Engineer: The target is a DUF4806 domain-containing protein from Clupeocephala, possibly just one domain of it.

Target sequence: MGEMAEGRTPASGPATNQGPFPVQLPITNEEDFNEAEALLKTEAVRQKMIARLAMVGGTSSTCMIRRMLAAALTNGLACKFSWAGKAYKHSEAKLPFRDTCLQDCMFVASRQCDRKLTQQTFSDIVKNWLRYAPWRAGGLKKN

Starting nanobody, numbered sequentially along the chain: QVQLQESGGGLVQPGGSLRLSCAASGTTYRIYLMGWYRQAPGKERELVASITSNGYTIYAESVEGRFTISRDNVKNTLYLQMNSLKPEDTAMYYCRDEVRDSWGQGTQVTVSS

Predicted structure:
Amino acid sequence: MGEMAEGRTPASGPATNQGPFPVQLPITNEEDFNEAEALLKTEAVRQKMIARLAMVGGTSSTCMIRRMLAAALTNGLACKFSWAGKAYKHSEAKLPFRDTCLQDCMFVASRQCDRKLTQQTFSDIVKNWLRYAPWRAGGLKKN
Amino acid sequence: QVQLQESGGGLVQPGGSLRLSCAASGTTYRIYLMGWYRQAPGKERELVASITSNGYTIYAESVEGRFTISRDNVKNTLYLQMNSLKPEDTAMYYCRDEVRDSWGQGTQVTVSS
């Protein structure tokens, strides 16, 4: 159990900054998503992602969370996800979003902006946004 | 499946240099987040450095400024340039595909007089 914590990147001293934010947003495909997930297991990167997402803002928590989702994922990639990983209409298996590092970063960032936000409210907003991705611009079922 | 093979280890005097290589095969196109780890006798394996597909790097504090991780995406090869080697750097060095959770078999680096 404690060995999971030892998988984190050790804290570096002042390191040479090698360009922009380590995860390119929005993420456009599954392979890049998997790389982002692996990198987000590093606490320093996780904190940078939380800070980046918290800057998105919005007029309400629902608006803010939707804007975070859109900033993080293209709609084409979003169509490949569901909350629990179940496919819609017998299409290919969906990727589960519930247990991702990115989902956790979004929830933490959202809580920084809305201290009363519950996990249930957050997850319901995300579930809904993922469910309707095919009917948005860049989705498979628009119109 | 990715298969990883390290090379370039050996015996070197303190202050010397070595360059490790890790050849990746069994993938059709691209390697992603890759890392070098090391394990000294009686110790747990520790991260030395990692690099993303875009070239963003992270280093352990103990090696920063002395080691350089790099990659050649055409050859699917990961490198670790190790300069100013110290006896404390003596370890078995492993490369890892962080996305696929695949490990190489390791290459020994020994730094001694």

How does it sit?

Analyst: Every structure and outcome here is computed, not measured. In CDR1, Tyr32 lies against the target's helical Glu31 and Glu35, while Leu33 touches Ala38 and Leu39 and hydrogen-bonds to Glu35 through its backbone. In CDR2, Ser53 also bonds to Glu35, and Thr52, Tyr56 and Ile58 meet the target's Leu39, Pro22 and Thr42, respectively. CDR3's Val99 rests on the target's Asn34 and Glu35.

Engineer: Take Thr52→Glu + Val99→Met, at the binder's contacts with Leu39, Asn34 and Glu35. Is the predicted effect on affinity enhancing, neutral or detrimental?

Analyst: Detrimental, with no reliable pose. Glutamate may be unwelcome beside the target's greasy Leu39, but either edit could be responsible.

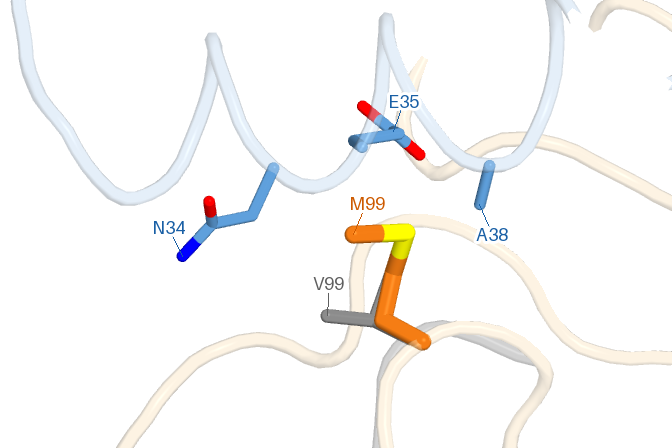
Val99→Met on the earlier pose near Asn34, Glu35 and Ala38, with the old side chain gray, the new orange and target residues blue. Throughout, dashed lines are the polar contacts of just the one model drawn; the description keeps to bonds found in a majority of the models.

Engineer: Leu33 touches the target's Glu35, Ala38 and Leu39. Does Leu33→Arg improve or worsen predicted binding?

Analyst: Worsens it, leaving the placement uncertain. Despite the nearby acid, Ala38 and Leu39 probably want a nonpolar partner.

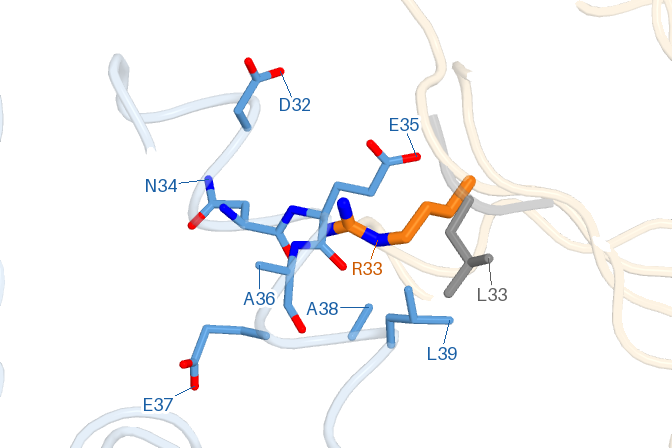
Leu33→Arg on the earlier pose near target Glu35, Ala38 and Leu39.

Engineer: At that same spot, tell me plainly whether Leu33→Tyr helps or harms modelled binding.

Analyst: Helps, so it becomes the baseline. The pose shifts, and Tyr33 lies against the target's Glu35, Ala38 and Leu39, without the backbone bond for now. A broad ring plausibly covers this helix face better.

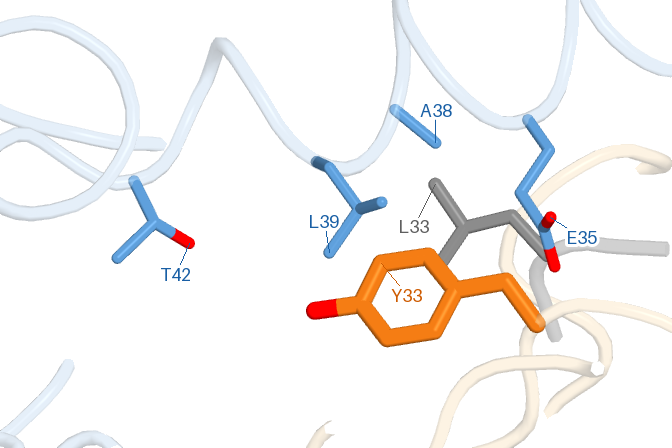
Leu33→Tyr with target Glu35, Ala38, Leu39 and Thr42.

Engineer: Tyr56 now bonds to the target's Asn17 and touches Pro22, and Ile58 meets Thr42. True or false: Tyr56→Gly + Ile58→Gln changes predicted binding very little.

Analyst: False; it deteriorates sharply, and no dependable pose emerges. Losing a ring and a hydrophobic branch together likely strips away too much packing.

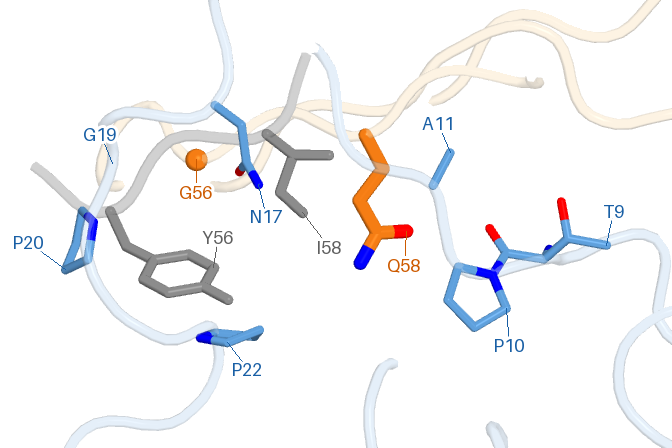
Tyr56→Gly + Ile58→Gln with target Asn17, Gly19, Pro20 and Pro22.

Engineer: Tyr59 only grazes the target's loop at Ala15 and Thr16. How would you classify the predicted effect of Tyr59→Asn?

Analyst: Detrimental, and the pose is in doubt. Such faint contacts don't explain the loss.

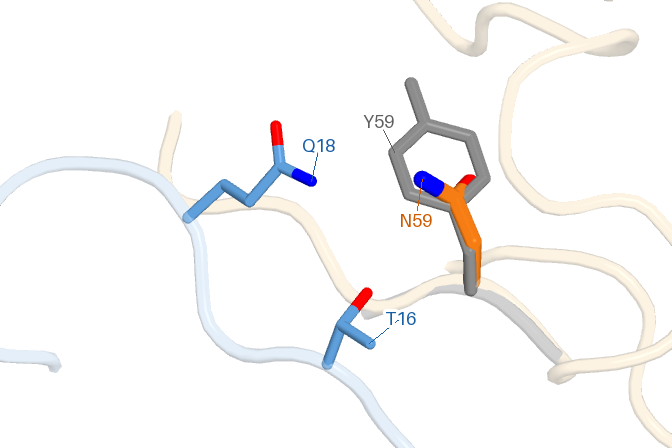
Tyr59→Asn on the earlier pose near target Thr16 and Gln18.

Engineer: Back to Tyr56, against the target's Asn17 and Pro22. Is Tyr56→Phe expected to improve or worsen binding?

Analyst: Worsen it, with no trustworthy placement. Phenylalanine lacks the hydroxyl, so the bond to Asn17 may matter in this baseline.

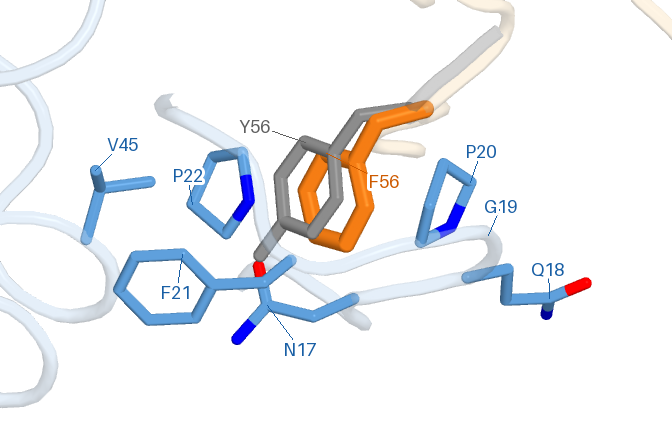
Tyr56→Phe on the earlier pose near target Asn17 and Pro22.

Engineer: Tyr59 skims the target's Ala15 and Thr16, and CDR3's Glu98 skims Ala38. Does Tyr59→Trp + Glu98→Leu help or harm in the model?

Analyst: Helps, and both edits carry forward. In a shifted pose, Trp59 lies along the target's Ala15, Thr16 and Asn17, bonding backbone to backbone with Ala15, and Ile58 reaches Pro14. Leu98 still hardly meets Ala38. Either the larger ring or shedding an acid near an acidic helix could contribute.

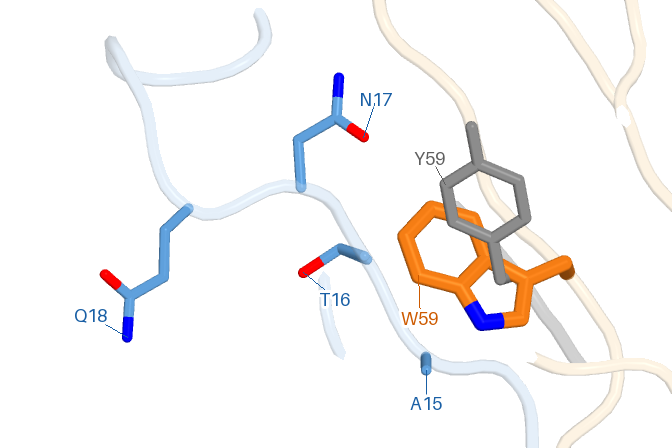
Tyr59→Trp with target Ala15, Thr16, Asn17 and Gln18.

Engineer: Tyr56 still rests on the target's Asn17 and Pro22. True or false: Tyr56→Arg leaves predicted binding nearly unchanged.

Analyst: False; it falls steeply. Arg56 keeps only Pro22 as the pose moves. Ile58 loses the target's Pro14 and Thr42, and Tyr33 loses the backbone bond to Glu35 it had regained. A flexible, charged chain seems a poor substitute for a ring.

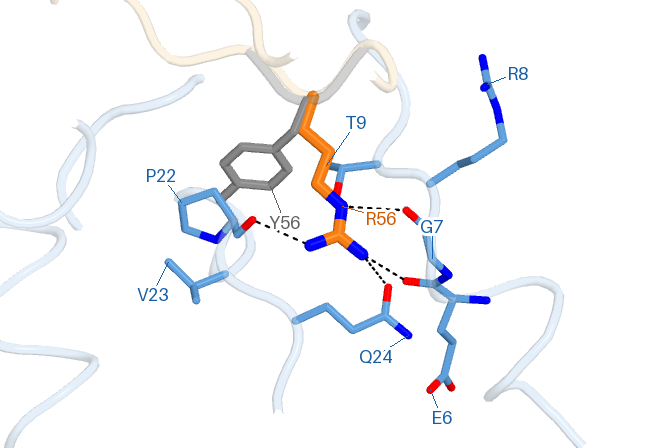
Tyr56→Arg, with the old binder on the new pose, near target Pro22, Val23 and Gln24.

Engineer: And Tyr56→Met, at those same contacts: enhancing, neutral or detrimental in the prediction?

Analyst: Strongly detrimental. Met56 touches the target's Pro20 and Pro22 but not Asn17, and the shifted binder loses Ile58's contact with Thr42. Hydrophobicity alone apparently isn't enough.

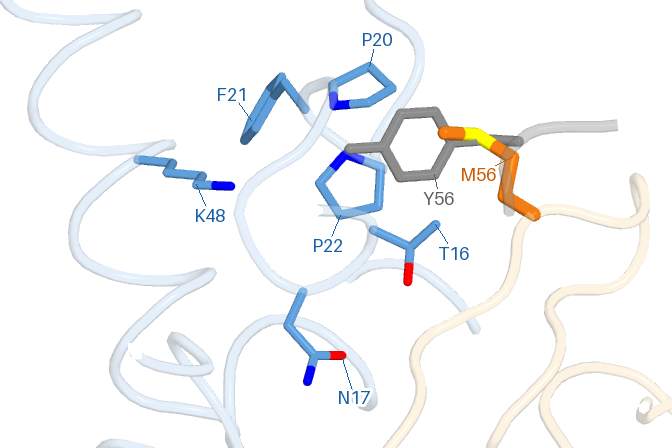
Tyr56→Met with target Asn17, Pro20, Phe21 and Pro22.

Engineer: Thr52 sits against the target's Leu39. Does Thr52→Glu alone improve or worsen computed binding?

Analyst: Worsens it greatly, without a credible pose. A longer, charged side chain probably fits badly against Leu39, with the target's Glu35 nearby.

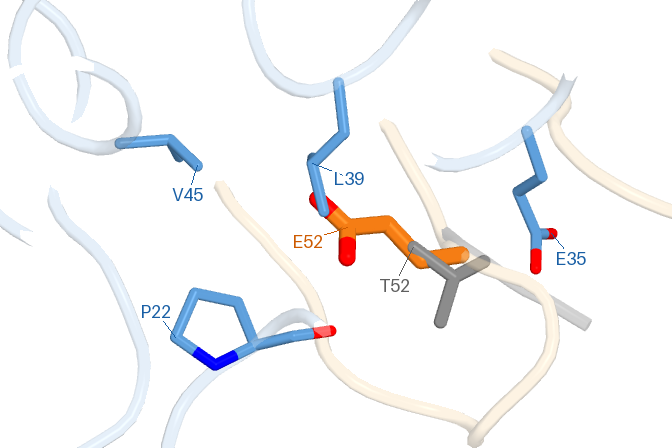
Thr52→Glu on the earlier pose near target Pro22, Glu35, Leu39 and Val45.

Engineer: At that same Leu39 contact, is Thr52→Ala predicted to help or harm?

Analyst: Help, by a large margin, making a new baseline. Ala52 keeps Leu39 while the pose adjusts. The binder's Asn54 bonds to Phe21's backbone, Tyr56 reaches Gly19 and Tyr32 gains contact with Glu35, though Ile58's Pro14 contact and Trp59's backbone-to-backbone bond with Ala15 go. A small nonpolar group may let CDR2 settle more snugly.

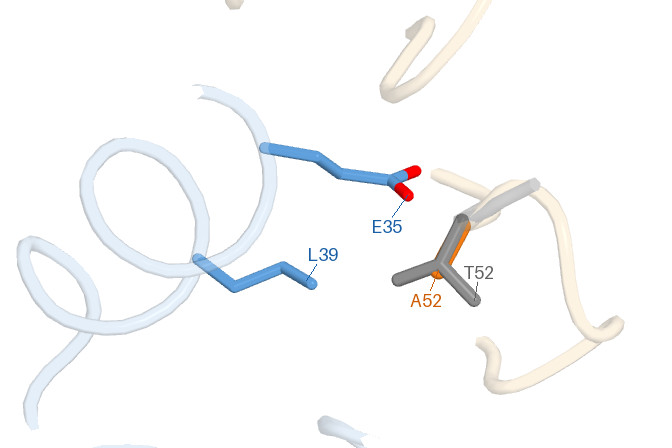
Thr52→Ala, with the old binder on the new pose, near target Glu35 and Leu39.

Engineer: Gly55 brushes the target's Gln18 and Pro20. True or false: Gly55→Ser makes little predicted difference.

Analyst: True, so the baseline stays. Ser55 merely brushes Gln18, suggesting a peripheral position.

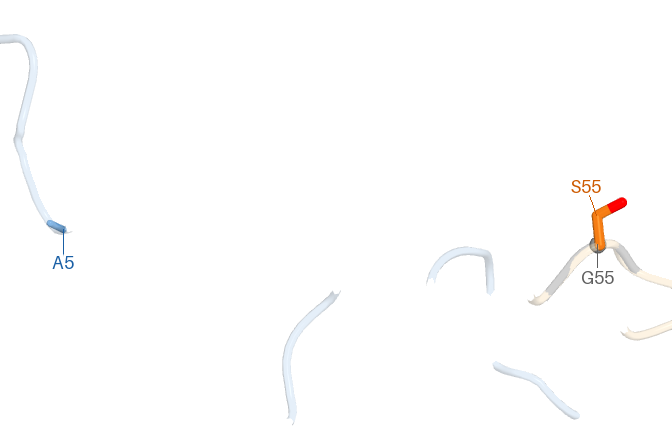
Gly55→Ser with target Ala5.

Engineer: Beside that glycine, Tyr56 now touches the target's Asn17, Gln18, Gly19, Pro22, Val45 and Lys48. Classify the modelled effect of Gly55→Asp + Tyr56→Phe.

Analyst: Neutral, and it isn't kept. Asp55 grazes Gln18, and Phe56 retains everything except Lys48. With a pose shift, the binder's Asn54 meets Pro22 and its Arg45 meets Pro10. This baseline has no Tyr56 bond to Asn17, which may explain why phenylalanine is tolerated now, though Asp55 could be compensating.

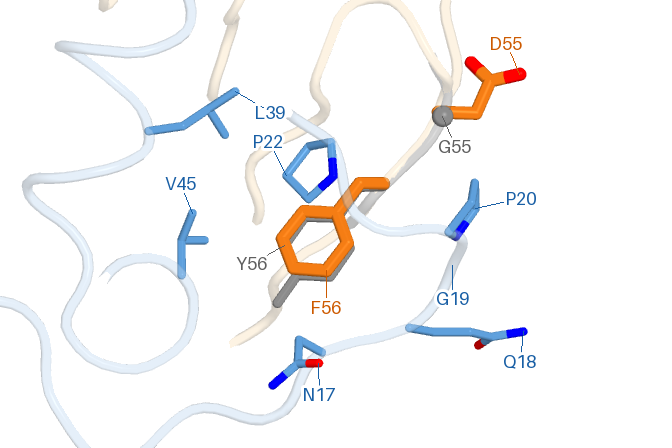
Gly55→Asp + Tyr56→Phe, with the old binder on the new pose, near target Asn17, Gln18, Gly19, Pro22 and Val45.

Engineer: Ser53 bonds to the target's Glu35 through both backbone and side chain, and Leu98 skims Ala38. Does Ser53→Gly + Leu98→Glu improve or worsen predicted binding?

Analyst: Worsens it greatly. Gly53 keeps only the backbone bond, and Glu98 comes near the target's like-charged Glu6. The pose moves and Tyr33 loses its Glu35 bond, although Asn54 gains Pro22 and Tyr56 bonds to Asn17. Lost hydrogen bonds and repulsion are both plausible causes.

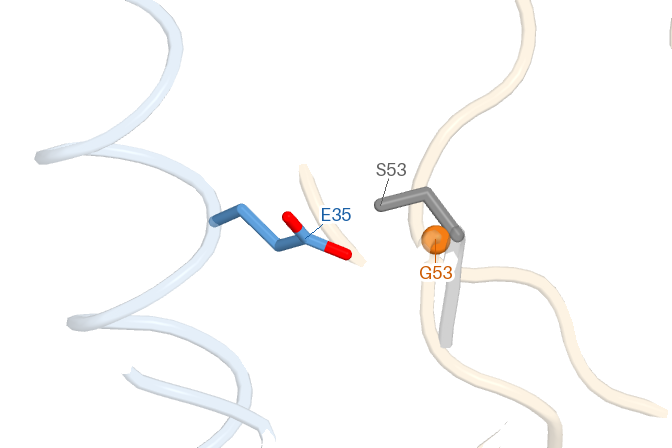
Ser53→Gly, with the old binder on the new pose, beside target Glu35.

Engineer: Tyr33 covers the target's Glu35, Ala38 and Leu39, and Ala52 touches Leu39. Does Tyr33→Leu + Ala52→Ser help or harm, as modelled?

Analyst: Harms. Both positions keep their contacts, but Asn54 loses its bond to the target's Phe21. Less coverage at 33 or added polarity at 52 might be the cost.

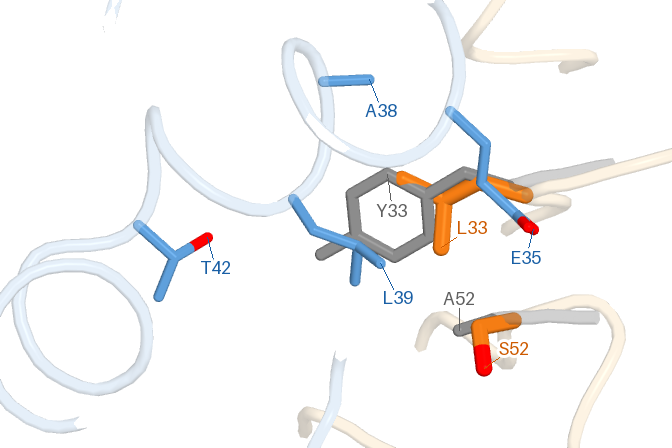
Tyr33→Leu + Ala52→Ser with target Glu35, Ala38, Leu39 and Thr42.

Engineer: Tyr33 holds that helix patch, and Thr57 pairs backbones with the target's Gln18. True or false: Tyr33→Arg + Thr57→Glu barely alters predicted binding.

Analyst: False; it deteriorates badly, with no convincing pose. That echoes the earlier round with arginine at 33, but Glu57's share is unknown.

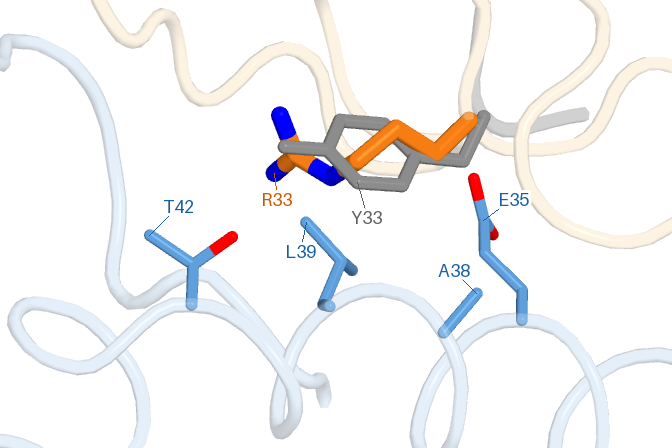
Tyr33→Arg on the earlier pose near target Glu35, Ala38, Leu39 and Thr42.

Engineer: Given that backbone bond to Gln18, is Thr57→Asn computed to be enhancing, neutral or detrimental?

Analyst: Neutral, so the baseline stands. The pose shifts and Asn57 only skims the target's Thr16 and Asn17, suggesting the Gln18 bond is dispensable.

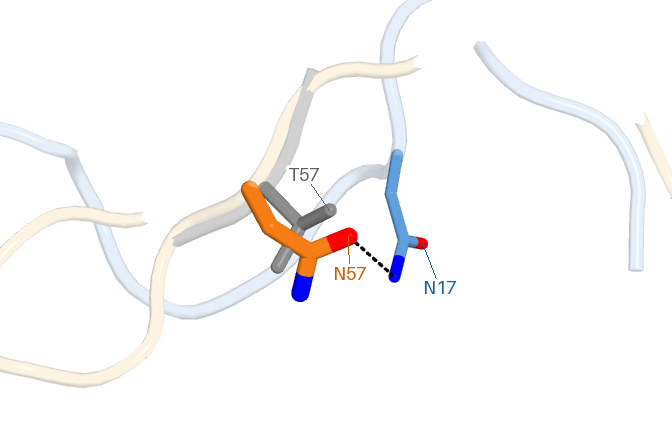
Thr57→Asn, with the old binder on the new pose, near target Asn17.

Engineer: Which design is best overall?

Analyst: The one carrying Leu33→Tyr + Thr52→Ala + Tyr59→Trp + Glu98→Leu. It is predicted to bind far better than the start, with a confidently modelled interface.

Final sequence: QVQLQESGGGLVQPGGSLRLSCAASGTTYRIYYMGWYRQAPGKERELVASIASNGYTIWAESVEGRFTISRDNVKNTLYLQMNSLKPEDTAMYYCRDLVRDSWGQGTQVTVSS

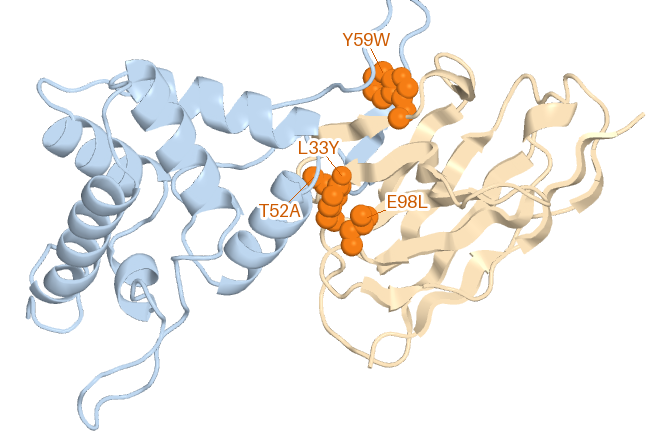
The whole final complex, with the target pale blue, the binder pale orange and side chains that differ from the start as orange spheres.

Engineer: What does this target want from a binder?

Analyst: The predictions favor gripping both its helix and its proline-rich loop. On the helix, they favor tyrosine at binder position 33 over Ala38 and Leu39, small nonpolar alanine at 52, and Ser53 bonding to Glu35, flanked by Tyr32 and Val99. Along the loop, they favor an aromatic at 56, most dependably tyrosine, and Trp59 against Ala15 through Gln18, though its gain came jointly with Leu98. Asn54 bonds to the target's Phe21 backbone and Ile58 rests on Thr42, while binder positions 55 and 57 tolerate some change. The predictions argue against arginine at 33, glutamate at 52, arginine or methionine at 56, asparagine at 59 and, less certainly, an acid at 98.